Mutations in a nanobody designed against ribosomal protein eL27

The target was large ribosomal subunit protein eL27, from Bilateria.

Target sequence: MGKFMKPGKVVMVLAGRYAGRKAVIVKNIDDGTADRPYSHALVAGIDRYPRKVTATMGKKKIAKRSKIKAFVKVFNYNHLMPTRYSVDIPLDKTVVNKDVFRDPALKRKARREAKVKFEERYKTGKNKWFFQKLRF

Starting nanobody, numbered sequentially along the chain: EVQLVESGGGLVQPGGSLTLSCAASGFTVRALWDAWYRQAPGKKRELVAGILYDGDTNYMDSVKGRFTISRDNAKNSVYLQMNSLRAEDTAVYYCAAFLRRGGRFKMYWGQGTLVTVSS

All structures and mutation effects described here came from computation, and none was measured in an experiment.

Round 1 tried Y53L in CDR2, and predicted binding was weaker. The tyrosine had rested against target L134 and F136, whereas the leucine variant could not be placed on the target with confidence. An aliphatic side chain was apparently a poor substitute for the ring, and the starting design remained the reference.

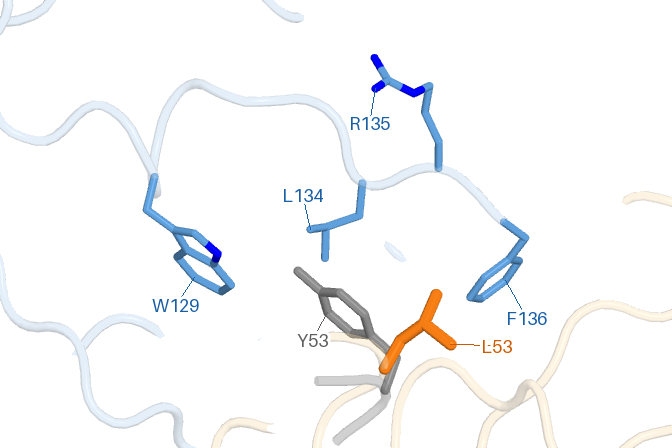
Y53L near target W129, L134, R135 and F136, with the old side chain in gray, the new one in orange and target residues in blue. The close-ups each come from a single predicted structure, whose polar contacts are dashed; the text follows the consensus of the predictions, so the two can differ.

In round 2, M107L in CDR3 gave a predicted gain and became the reference. Methionine had packed against target L14, which leucine only grazed. Elsewhere, binder L47 gained contact with target F4 and P82, and binder M60 with F4, while binder D61 stopped packing against target K3. The benefit may have come from better seating of these hydrophobic framework residues.

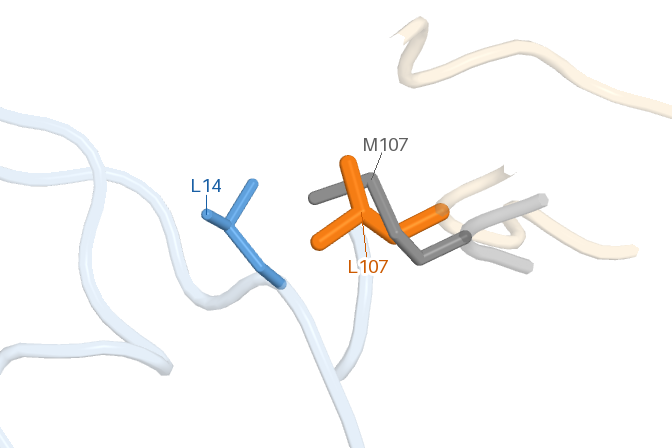
M107L beside target L14.

Round 3 tested Y53K, which ranked lower and was dropped. Lysine still lay against target F136 but no longer against L134. Among other shifts, binder W33 reached target M12, and binder R100 lost its hydrogen bond to the target F136 backbone. A flexible, charged chain probably suited this nonpolar patch less well than a ring.

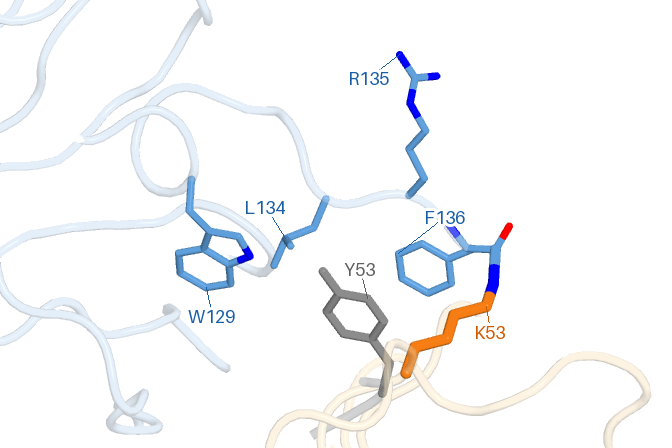
Y53K with target W129, L134, R135 and F136.

Y53F+N58R, in round 4, was predicted to be neutral, so the reference stood. Binder F53 kept the contact with target F136 but not L134. Also in CDR2, R58 preserved the asparagine's hydrogen bond to the target P82 backbone and added packing and a backbone hydrogen bond at target T83, but brought its positive charge near target K9. These effects may have offset one another.

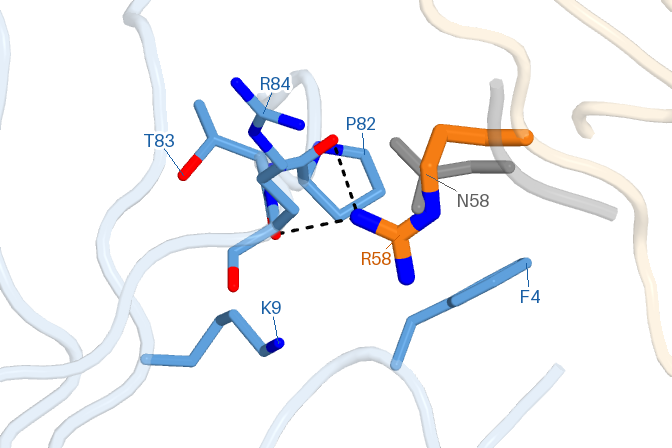
N58R among target F4, K9, P82, T83 and R84.

Round 5 introduced N58D, a large predicted loss that was discarded. Asparagine had hydrogen-bonded to the target P82 backbone, and with aspartate no reliable binding arrangement emerged. Aspartate is similar in size but, unlike asparagine or arginine, cannot donate a hydrogen bond to a backbone carbonyl, which plausibly explained the result.

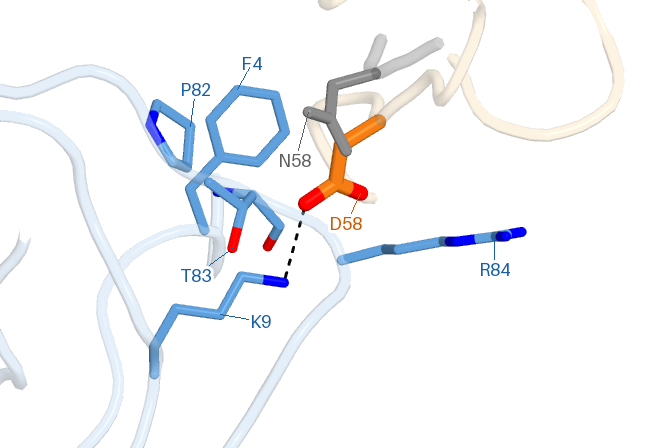
N58D among target F4, K9, P82, T83 and R84.

In round 6, F98T in CDR3 left predicted binding about the same and was not kept. The ring had covered target M12, L14, A19 and G20, while threonine only brushed L14. Contacts came and went elsewhere, and new ones, including binder R30 against target F136 and a salt bridge from binder D61 to target K3, may have compensated.

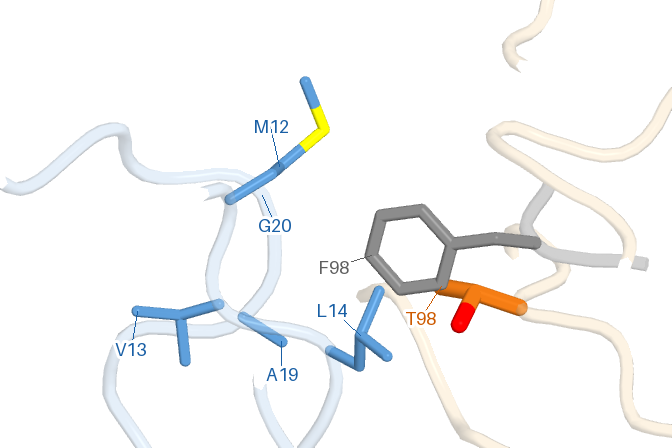
F98T with target M12, V13, L14, A19 and G20.

Y53N made a poorer predicted binder in round 7 and was set aside. In place of the tyrosine's packing against target L134 and F136, asparagine made only marginal contact with F136. It was probably too short and polar to cover that surface.

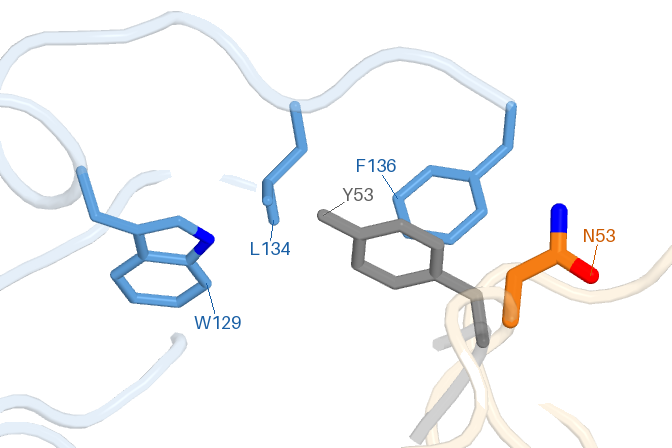
Y53N near target W129, L134 and F136.

Round 8 tested N58F+F98R, which ranked far lower and left the reference unchanged. Binder N58 had bonded to the target P82 backbone and binder F98 had covered the patch around target L14, but the modelled complex of the variant was too uncertain to interpret. Removing a hydrogen-bond donor or putting a charge on a nonpolar surface could each have been responsible.

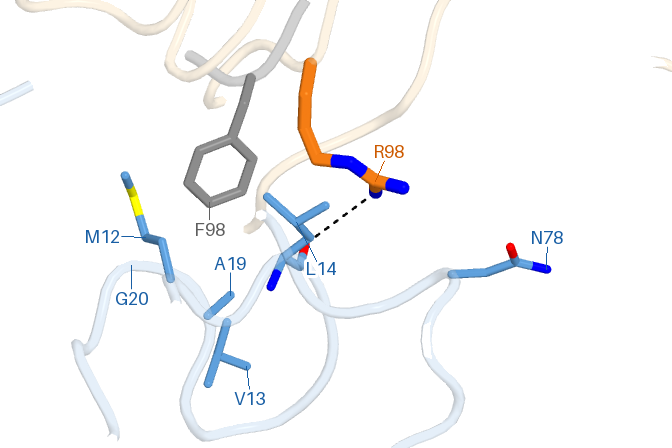
F98R with target M12, V13, L14, A19, G20 and N78.

Y59R in CDR2 ranked about level with the reference in round 9 and was not adopted. Both side chains only skimmed target F4, although neighboring binder N58 gained contact with it. Position 59 seemed too peripheral for the added charge to matter.

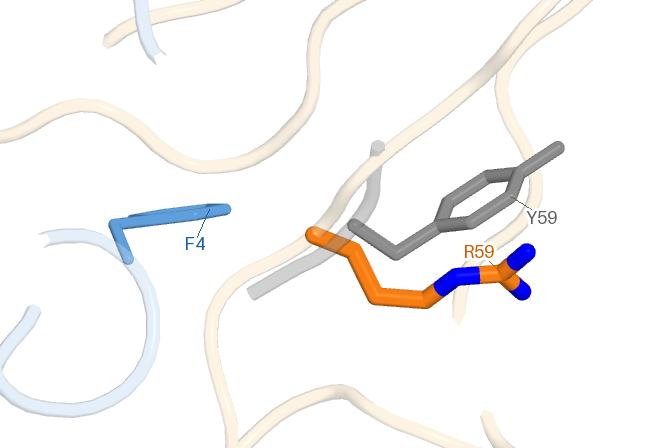
Y59R beside target F4.

In round 10, L107Y was predicted to be strongly deleterious, and leucine stayed. Leucine had sat lightly against target L14, and the tyrosine variant had no dependable placement. A site that accommodated methionine and leucine may have lacked room for a rigid ring with a polar tip.

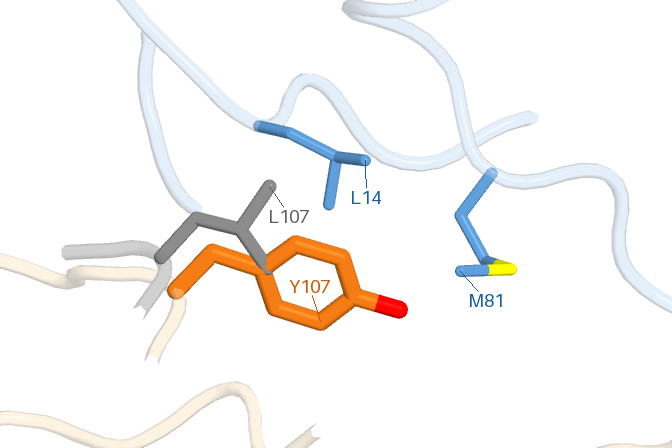
L107Y near target L14 and M81.

With Y53G in round 11, predicted binding was much weaker, and the mutation was dropped. Glycine removed the side chain that had met target L134 and F136, and the complex could no longer be modelled confidently. The lost packing, perhaps together with a looser loop, was the likely cause.

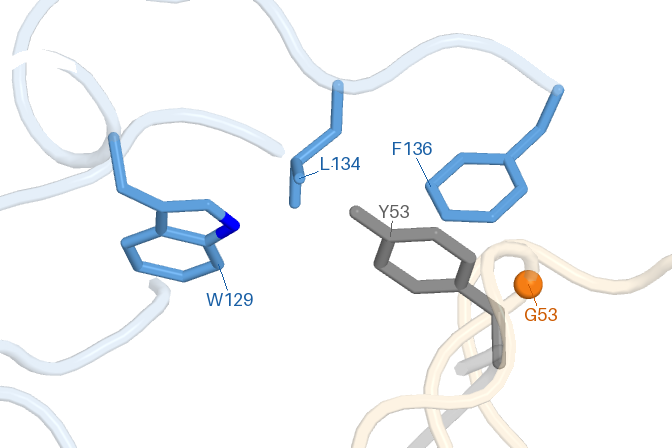
Y53G near target W129, L134 and F136.

Round 12 tried F105E in CDR3, which was predicted to be neutral and was not carried forward. Phenylalanine had packed against target A19, G20 and F136, while glutamate only grazed A19 and G20. Binder N58 again picked up target F4, but the contacts did not clearly explain why losing the ring cost so little.

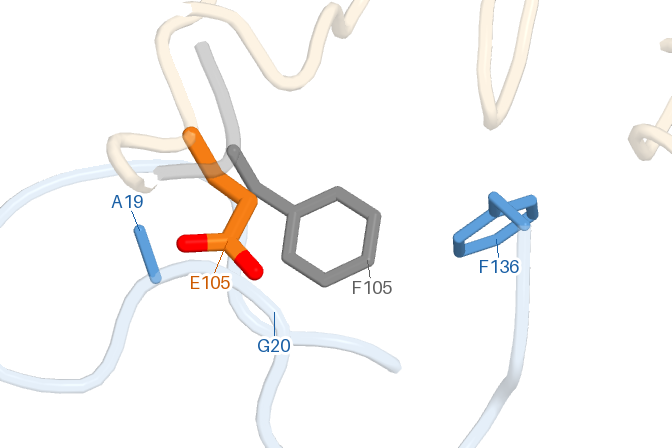
F105E with target A19, G20 and F136.

In round 13, V29G+R100Y produced a better predicted binder, which became the reference. Position 29 in CDR1 had no lasting contact with the target before or after. In CDR3, Y100 packed against target F136 as arginine had, without the backbone hydrogen bond, and binder N58 gained contact with target F4. Pairing aromatic rings at F136 may have helped, as may a change in CDR1 flexibility, but neither mutation was tested alone.

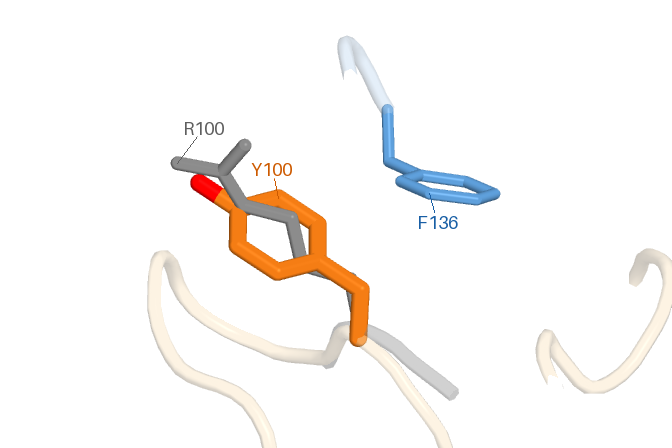
R100Y beside target F136.

W33Y in CDR1 brought a predicted loss in round 14, so tryptophan was retained. Both residues lay against target L14 and M81, so the contact partners did not explain the difference. The larger, less polar indole may have covered them more fully.

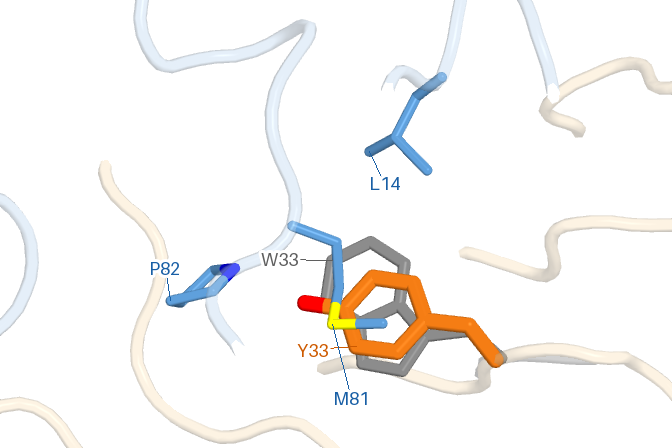
W33Y with target L14, M81 and P82.

Round 15 made L32I in CDR1, which ranked higher and was taken as the reference. Isoleucine kept the leucine's contacts with target M12 and F136 and gave up L134. With no new contact to account for the gain, a better fit of the β-branched side chain was only a possibility.

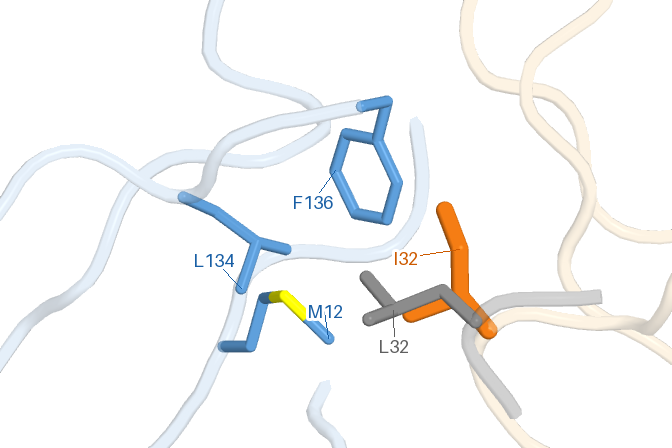
L32I with target M12, L134 and F136.

In round 16, L52D in CDR2 was predicted to be beneficial and joined the reference. Leucine had packed against target M81, which aspartate scarcely reached. Binder W33 gained contact with target P82, while binder Y53 lost target L134. The smaller residue may have let the tryptophan settle further onto the target.

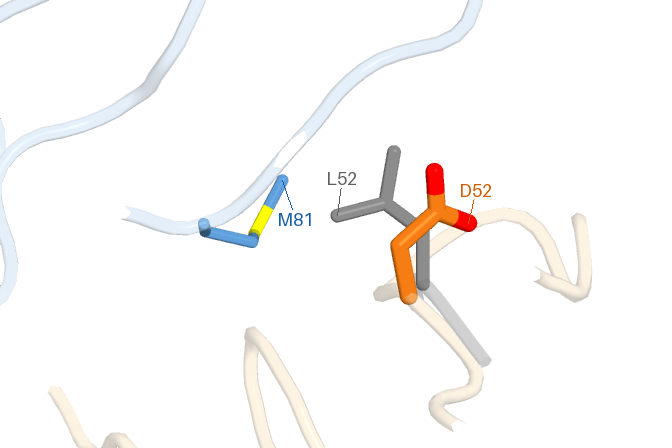
L52D beside target M81.

Round 17 tested W33Y+Y100D, and predicted binding was weaker, so neither mutation was kept. Binder Y33 held target L14 and M81 but lost P82, and binder D100 retained little of the tyrosine's contact with target F136. A new hydrogen bond from binder Y37 to the target N78 backbone evidently did not compensate. Since W33Y alone had already ranked lower, the share due to Y100D was unclear.

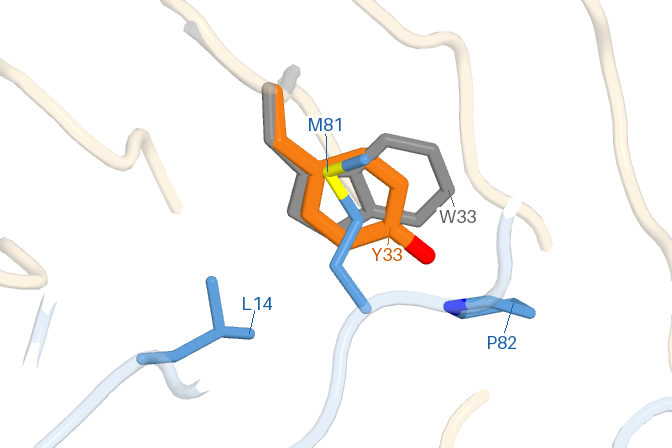
W33Y near target L14, M81 and P82.

Y59F, in round 18, made no appreciable difference to predicted binding and was not adopted. Either ring made only glancing contact with target F4, suggesting that the hydroxyl contributed little.

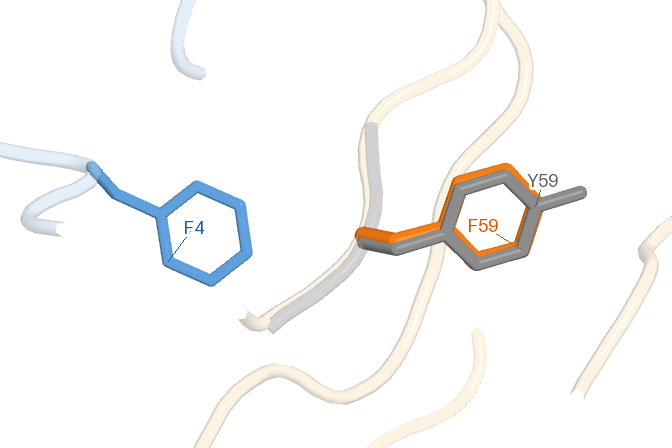
Y59F beside target F4.

The best design overall was the reference from round 16, carrying V29G+L32I+L52D+R100Y+M107L. It was a far better predicted binder than the starting nanobody, and its interface was modelled with confidence.

Final sequence: EVQLVESGGGLVQPGGSLTLSCAASGFTGRAIWDAWYRQAPGKKRELVAGIDYDGDTNYMDSVKGRFTISRDNAKNSVYLQMNSLRAEDTAVYYCAAFLYRGGRFKLYWGQGTLVTVSS

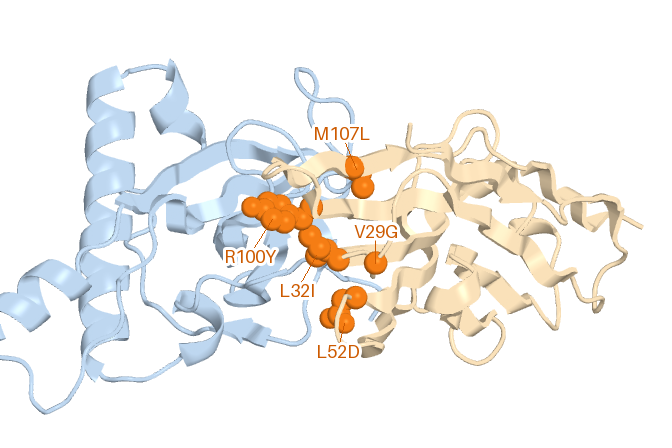
The whole final complex, with the target in pale blue, the binder in pale orange and side chains that differ from the start as orange spheres.

Against this target, the predictions favored a largely hydrophobic binding face. Target F136 was surrounded by binder I32, Y53, Y100 and F105, with isoleucine preferred over leucine at 32 and an aromatic ring apparently needed at 53. Y100 was favored in combination with G29. The surface formed by target L14, M81 and P82 was best served by tryptophan at binder position 33, with leucine at 107 against L14 and aspartate rather than leucine at 52. Binder L47, N58 and M60 gathered around target F4, and binder D56 formed a salt bridge with target R84, although of these only N58 was varied. Position 58 seemed to need a hydrogen-bond donor, even though its bond to target P82 was not among the final contacts.

The predictions argued against non-aromatic residues at binder position 53, especially glycine, and against aspartate at 58, tyrosine at 33 or 107, and the pair N58F+F98R. They tolerated Y59R, Y59F, F98T and F105E individually, so even a side chain with broad modelled contact was not always one that predicted binding depended on.